# Substitutions in a minibinder against ribonuclease P protein

The target is the ribonuclease P protein component from Mariniphaga.

Target sequence: MDKLFSEGETFLFYPLKVVHTEISFQEPFLAKVGFAVSKKLFKRAVRRNLIKRRMREAYRLNKHLLTPDELSTKKAIFFIYVSKEVLSFKTIEKAMKKSLSSLAESINSVP

Starting binder sequence: SSITVFTDEDGEVVVVVEDDDESFAEAIAKAFVRMLKAAAEEDGGEKYSRKELRKAERKMLKAVLSDEQ

Predicted structure:
Amino acid sequence: MDKLFSEGETFLFYPLKVVHTEISFQEPFLAKVGFAVSKKLFKRAVRRNLIKRRMREAYRLNKHLLTPDELSTKKAIFFIYVSKEVLSFKTIEKAMKKSLSSLAESINSVP
Amino acid sequence: SSITVFTDEDGEVVVVVEDDDESFAEAIAKAFVRMLKAAAEEDGGEKYSRKELRKAERKMLKAVLSDEQ
């Protein structure tokens, strides 16, 4: 196993900053995901929990854009919320769909 | 910082990060290491070495910091 982790890539579909990489696994499995909300931007736990739930639900409803088959399970993806506002589910979901579509395109293309 | 790792209903490893200190980027990098450990355990295969995990942590930290706004 020559590399634990290939060089990470980042992009932004506001309010989501996406950090992703391919990880060498011995067997294919579902994508690994992380969701991050800053206490510096949101001091109230209620606000942070709401944002985290919205990001997780947006991902859950739309993760099929990444994983139509077994080959898409070799990614680690972090979604980082970068807005100072508590944005609606619809706004977050739009960004999530764009992010997942972009990730799916990069899986199938040569850089 | 608070980092929660669990497996969802679809068998996917999920990590949730709530930074409770001054270094959000460091919390994310640590969460990435926990994600790697959980993924290796779910896979039933090889565990990452301590050296590999530290390298992964440093790389994630750099990625987060280079685009932190």
């Amino acid at each position: 196993m020559d590399k634990l982790f290939s060089e990470g890539e980042t992009f932004l579909f506001y309010p989501l900053k996406v950090v992703h990489t391919e990880i060498s696994f011995q067997e294919p499995f579902l994508a690994k995901v992380g969701f991050a909300v800053s206490k510096k931007l949101f001091k109230r736990a209620v606000r942070r929990n709401l944002i985290k739930r919205r990001m997780r639900e947006a991902y859950r409803l739309n993760k099929h854009l990444l994983t139509p088959d077994e080959l898409s399970t070799k990614k680690a993806i972090f979604f980082i919320y970068v807005s100072k506002e508590v944005l609606s589910f619809k706004t977050i979901e739009k960004a999530m769909k764009k992010s997942l579509s972009s990730l799916a395109e990069s899986i199938n293309s040569v850089p | 910082s608070s980092i929660t790792v669990f497996t969802d209903e679809d068998g996917e490893v999920v990590v949730v990060v709530e930074d409770d200190d001054e270094s959000f980027a460091e919390a994310i990098a640590k969460a990435f290491v926990r994600m790697l450990k959980a993924a290796a355990e779910e896979d039933g295969g090889e565990k990452y070495s301590r050296k590999e995990l530290r390298k992964a942590e440093r790389k994630m930290l750099k990625a987060v910091l280079s685009d932190e706004q």

All structures and effects on binding described here are computational predictions, and none has been measured.

## The binder helices

Following Leu36Asn and Asp43Ser, both in the first helix, the binder is predicted to bind less tightly than the starting design, which remains the incumbent. Leu36 rests on target Ile23, whereas Asn36 finds no steady partner. Ser43 removes a negative charge near target Glu27, but any relief is apparently outweighed by lost contacts, including binder Met35 against target Phe78.

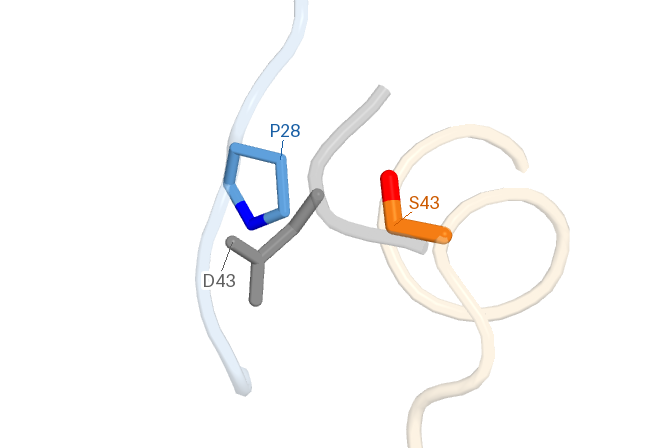
Asp43Ser near target Pro28, with the old binder laid onto the new pose; the old side chain is gray, the new one orange and target residues blue. The close-ups each come from a single predicted structure, whose polar contacts are dashed; the discussion ignores those that don't recur across predictions.

Should Phe32Asn and Glu52Asp be made, in the first and second helices respectively, predicted recognition of the target deteriorates. Phe32 covers target Thr21, Ile23, Ala76 and Phe78, while Glu52 has no steady contact. The mutant cannot be placed reliably, but a small polar amide plausibly suits this largely nonpolar patch poorly.

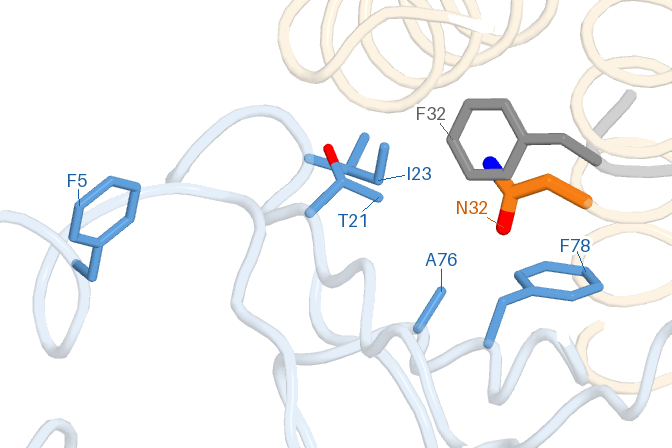
Phe32Asn with target Phe5, Thr21, Ile23, Ala76 and Phe78.

Glu42Tyr in the first helix and Met60Ile in the second: predicted binding is sharply down against the incumbent. Glu42 forms a salt bridge with target Lys32, and Met60 lies against target Val19. This mutant's placement is also uncertain, so the lost charge and the branched replacement for methionine are only candidate explanations.

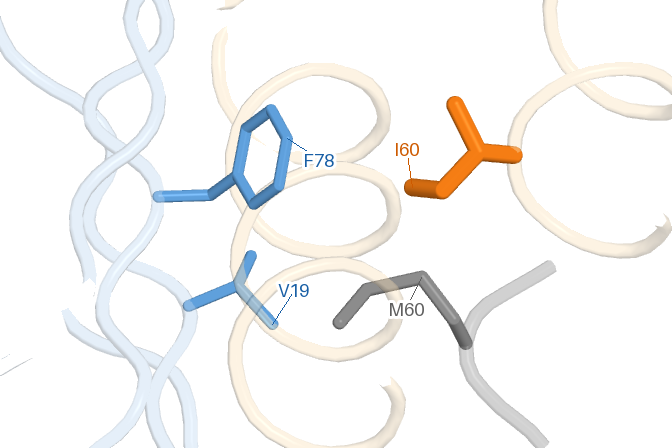
Met60Ile with target Val19 and Phe78, the mutant laid onto the earlier design's pose.

## The second strand and the nonpolar face

Following Val16Glu in the second strand and Ala63Leu in the second helix, the modelled complex is much more stable, and this mutant becomes the incumbent. Val16 merely leans on target Lys52, whereas Glu16 forms salt bridges with target Lys52 and Arg56. Leu63 settles against target Gly8, Glu9 and Val19, on a surface that alanine scarcely reaches. Complementary charge and fuller packing may both contribute.

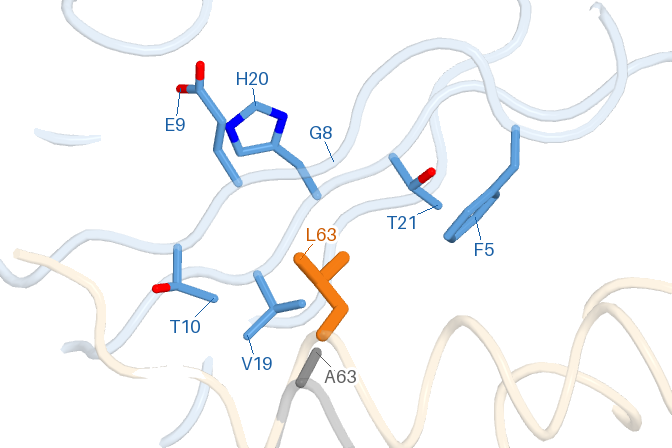
Ala63Leu with target Gly8, Glu9, Thr10 and Val19.

Once Glu22Leu and Phe24Val are made, in a loop and the adjoining first helix, the predicted interaction is undermined. A backbone hydrogen bond from binder position 22 to target Lys40 disappears. Phe24 spans target Ala36, Val37, Ser38 and Ile80, but valine only grazes Ala36 and Ile80, suggesting that it is too short.

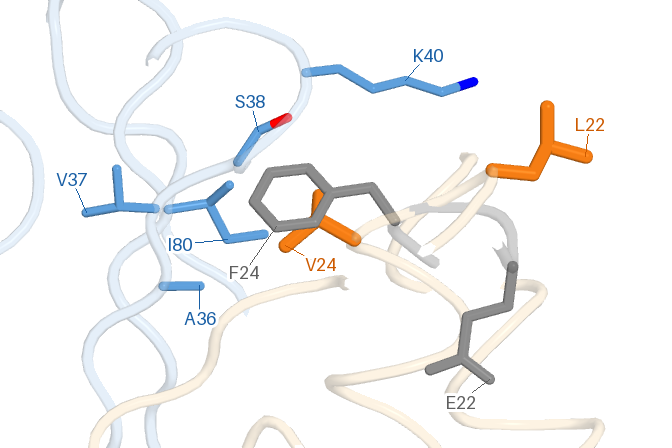
Phe24Val and Glu22Leu with target Ala36, Val37, Ser38, Lys40 and Ile80.

Once Val64Ala and Asp67Ala are introduced late in the second helix, the predicted interaction strengthens, and both are carried forward. Ala64 gives up a backbone hydrogen bond to target Lys17 and most contact with target Val19. Ala67, unlike the loosely engaged aspartate, nestles against target Thr10 and Lys17 and hydrogen-bonds to the latter through its backbone. Small side chains may let this helix end sit closer.

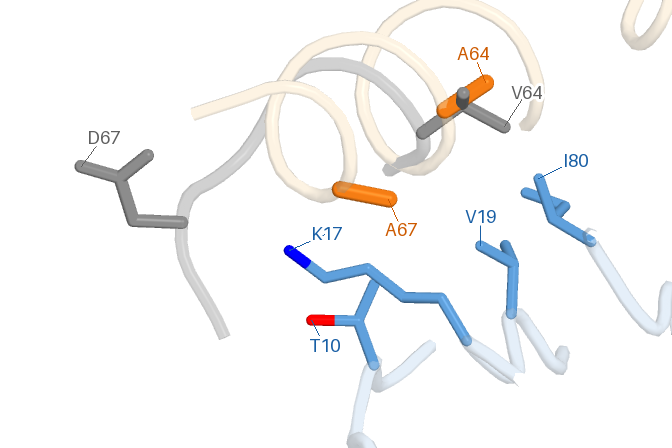
Asp67Ala and Val64Ala with target Thr10, Lys17, Val19 and Ile80, the old binder laid onto the new pose.

Following Asp20Glu in the loop after the second strand and Ala64Gly in the second helix, the binder is expected to bind far less tightly than the incumbent. Glu20 keeps the salt bridge with target Lys39, while Gly64 loses alanine's light touch on target Val19. These modest changes hardly explain the drop, although glycine may destabilize the helix.

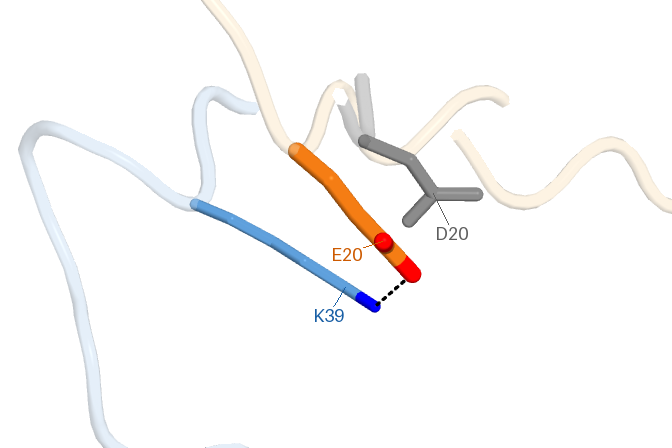
Asp20Glu with target Lys39.

Should Met60Phe and Leu63Gln be made in the second helix, predicted recognition deteriorates greatly. Phe60 retains methionine's contacts with target Val19 and Phe78 and adds Thr21. Gln63 still meets target Val19 but loses Gly8. Glutamine's polarity or the rigid ring at position 60 could be responsible.

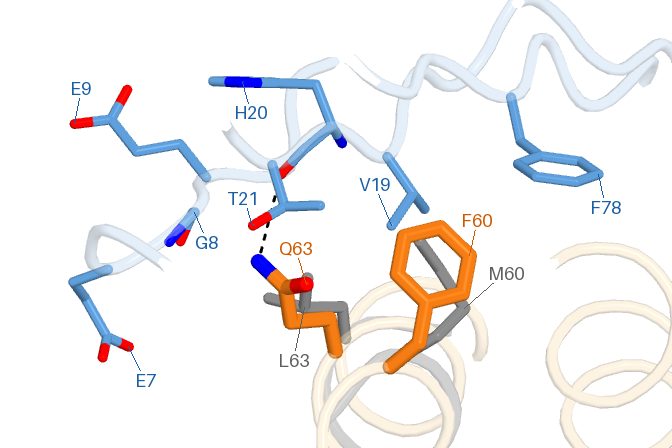
Leu63Gln and Met60Phe with target Gly8, Glu9, Val19, Thr21 and Phe78.

## The basic surface and neighbouring loops

Glu16Ser in the second strand and Leu36Ala in the first helix: computed binding is far down against the incumbent. Serine offers target Lys52 a hydrogen bond in place of the salt bridges to Lys52 and Arg56, and binder Val17 loses its backbone pairing with target Val37. Ala36 trades target Ile23 for Leu4 and Phe5. The missing charge probably matters, though it is not isolated here.

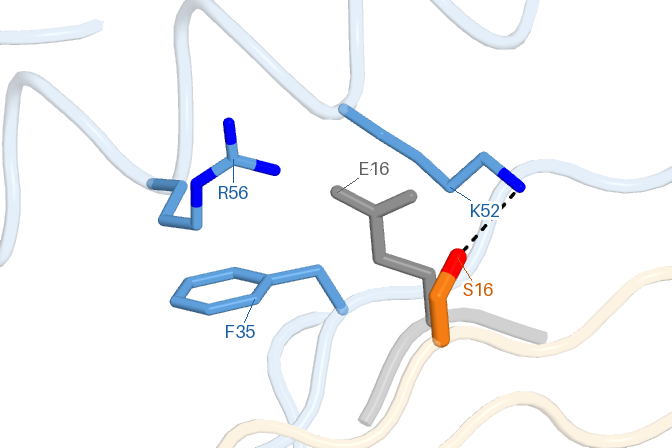
Glu16Ser with target Phe35, Lys52 and Arg56.

Following Asp10Asn in the turn between the strands and Ala64Thr in the second helix, the predicted complex is less stable. Neutral asparagine cannot keep aspartate's salt bridge with target Lys63. Thr64 only brushes target Val19 and Ile80, apparently offering little compensation.

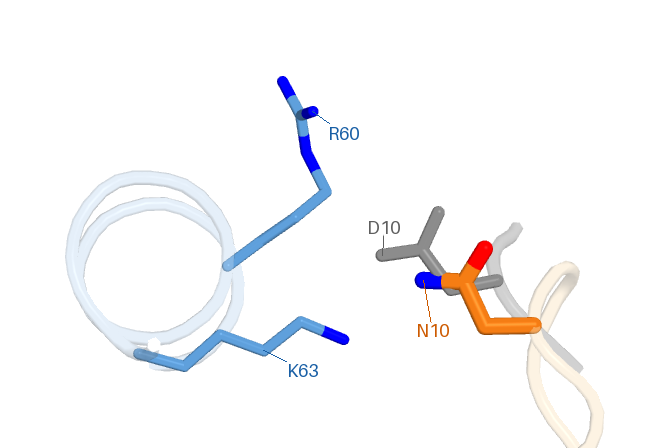
Asp10Asn with target Arg60 and Lys63.

Once Glu16Arg and Ala39Glu are made, in the second strand and first helix, the modelled interaction is severely undermined. Arg16 still touches target Lys52, but brings positive charge where glutamate paired with Lys52 and Arg56. Binder Val17 again loses its pairing with target Val37. Glu39 presses closer to target Lys32 than alanine does and forms a salt bridge with target Lys74, which seemingly cannot offset the charge reversal.

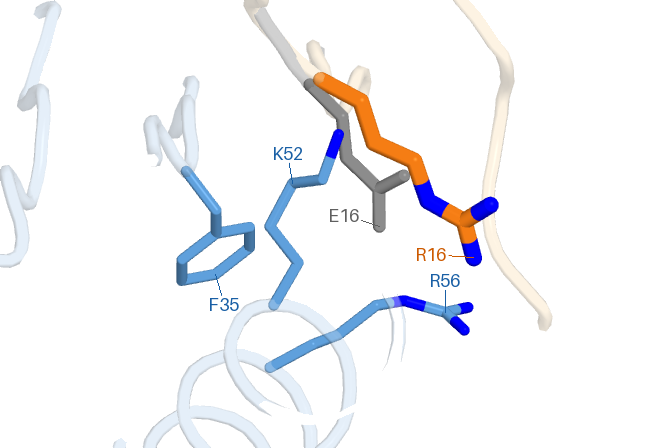
Glu16Arg with target Phe35, Lys52 and Arg56.

Once Asp19His and Leu63Thr are introduced, in a loop and the second helix, the predicted interaction weakens greatly. Asp19 hydrogen-bonds to the backbone of target Lys39, while His19 lies along target Ala36 to Ser38 and pairs with the backbones of Val37 and Lys39. However, the binder shifts, its Asp20 loses the salt bridge to target Lys39, and Thr63 abandons target Gly8 and Val19. As with glutamine, a polar residue at position 63 appears a poor replacement for leucine.

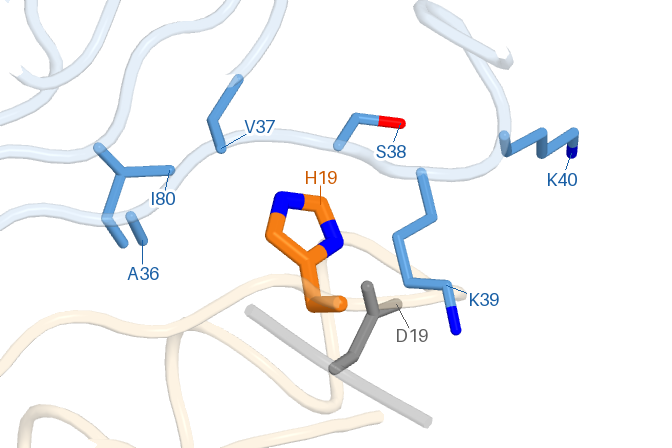
Asp19His with target Ala36, Val37, Ser38, Lys39, Lys40 and Ile80.

Following Glu12Asn in the second strand and Phe24Met in the first helix, the binder is predicted to bind more tightly, and this mutant becomes the incumbent. Asn12 surrenders a salt bridge with target Lys32, and Met24 keeps target Ala36 and Ser38 while releasing Val37 and Ile80. These contacts do not explain the gain. It may come from adjustments elsewhere, since binder Val14 now meets target Val33 and binder Asp19 hydrogen-bonds to target Ser38.

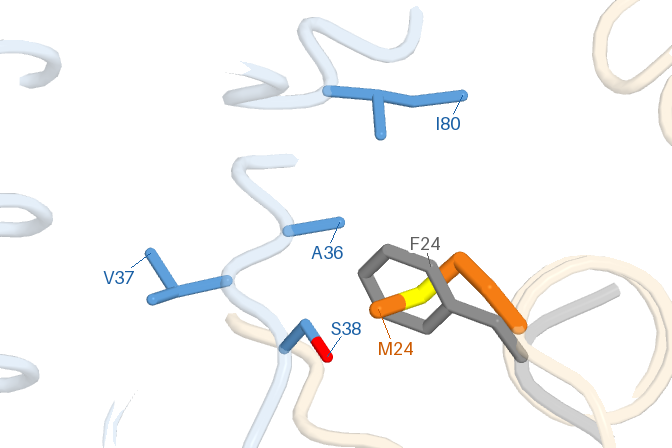
Phe24Met with target Ala36, Val37, Ser38 and Ile80.

Should Glu18Asp and Asp20Glu be made, at the end of the second strand and just beyond, predicted recognition deteriorates. Asp18 keeps the salt bridges with target Arg48 and Lys52 but no longer lies against Lys39. Glu20 loses aspartate's salt bridge to that same lysine, and binder Glu16 loses its own to target Lys52. Net charge is unchanged, so side-chain length seems to matter.

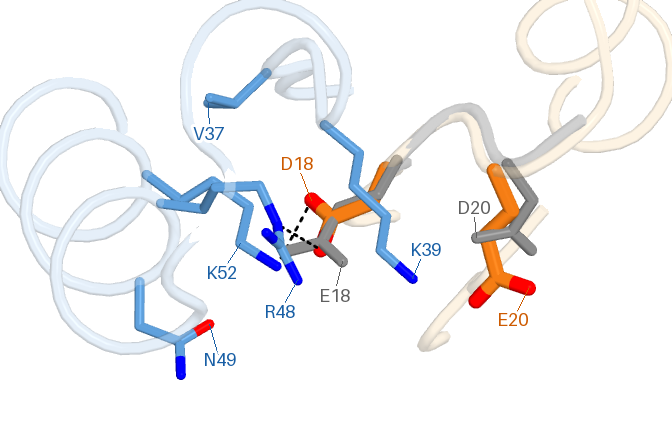
Glu18Asp and Asp20Glu with target Lys39, Arg48, Asn49 and Lys52.

## The first strand and helix flanks

Ser2Asn in the first strand and Lys55Arg in the second helix: predicted binding is about flat, and the incumbent stays. Asn2 gains a glancing contact with target Lys39, and Arg55 loses one with target Phe5. Both positions appear peripheral.

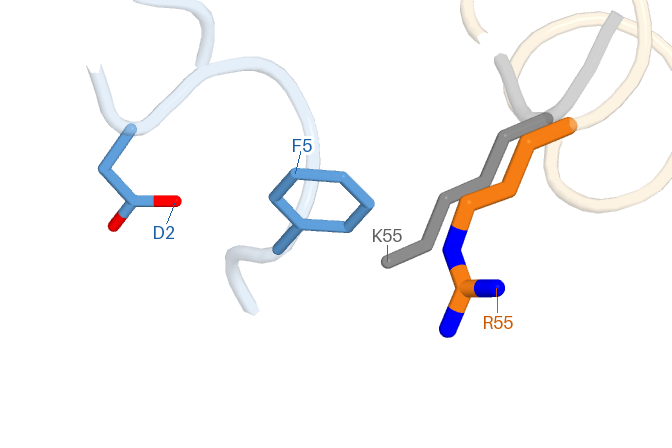
Lys55Arg with target Asp2 and Phe5.

Following Ser2Asn with Phe32Tyr in the first helix, the modelled complex is about equally stable, and neither substitution is kept. Position 2 has no steady partner before or after. Tyr32 loses target Phe5 but still covers Thr21, Ile23, Ala76 and Phe78, suggesting that a hydroxyl is tolerated provided the ring remains.

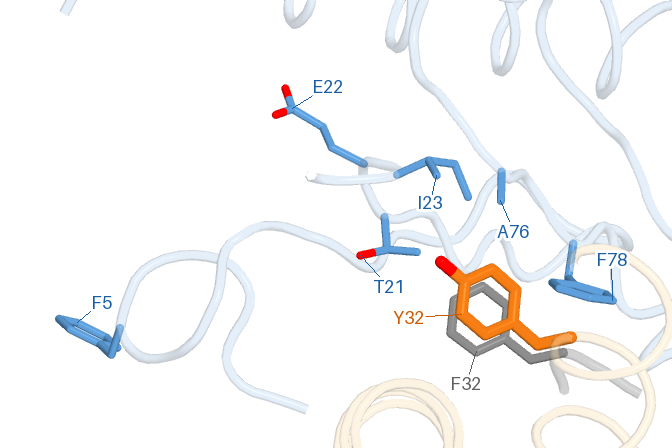
Phe32Tyr with target Phe5, Thr21, Ile23, Ala76 and Phe78.

Once Asp8Phe in the first strand and Glu22Asn in the loop before the first helix are made, the predicted interaction is badly undermined. Phe8 lies against target Arg56 and Tyr59 but forfeits the salt bridge with target Lys63. Asn22 loses the backbone hydrogen bond to target Lys40. Each removes an acid near a basic surface, a cost that aromatic packing apparently cannot repay.

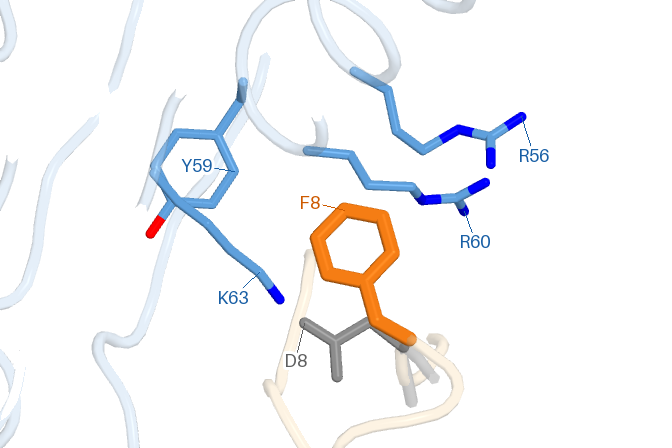
Asp8Phe with target Arg56, Tyr59, Arg60 and Lys63.

## The complete interface

The best design carries Glu12Asn, Val16Glu, Phe24Met, Ala63Leu, Val64Ala and Asp67Ala. Its interface is modelled with confidence, and it is predicted to bind far better than the starting design.

Final binder sequence: SSITVFTDEDGNVVVEVEDDDESMAEAIAKAFVRMLKAAAEEDGGEKYSRKELRKAERKMLKLALSAEQ

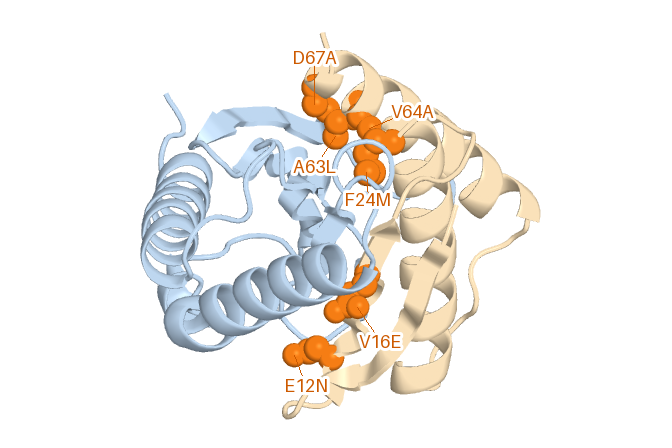
The final complex, with the target pale blue, the binder pale orange and side chains that differ from the start as orange spheres.

The predictions favor a binder whose Val15 and Val17 pair backbone to backbone with target Val33, Phe35 and Val37, with acids arranged alongside. Binder Glu16 and Glu18 serve target Arg48, Lys52 and Arg56, Asp8 and Asp10 serve target Lys63, and Asp20 serves target Lys39.

On the nonpolar face, they favor an aromatic ring at binder position 32, with Ile28, Met35 and Met60 joining it around target Phe78. They also favor methionine or phenylalanine over valine at 24, leucine at 63 against target Val19, and alanines at 64 and 67.

Because the substitutions come in pairs, these individual preferences are inferences. With that caveat, the predictions argue against removing or resizing the acids listed above, placing positive charge at binder position 16, putting short or polar residues at 32, 36 or 63, and introducing glycine at 64.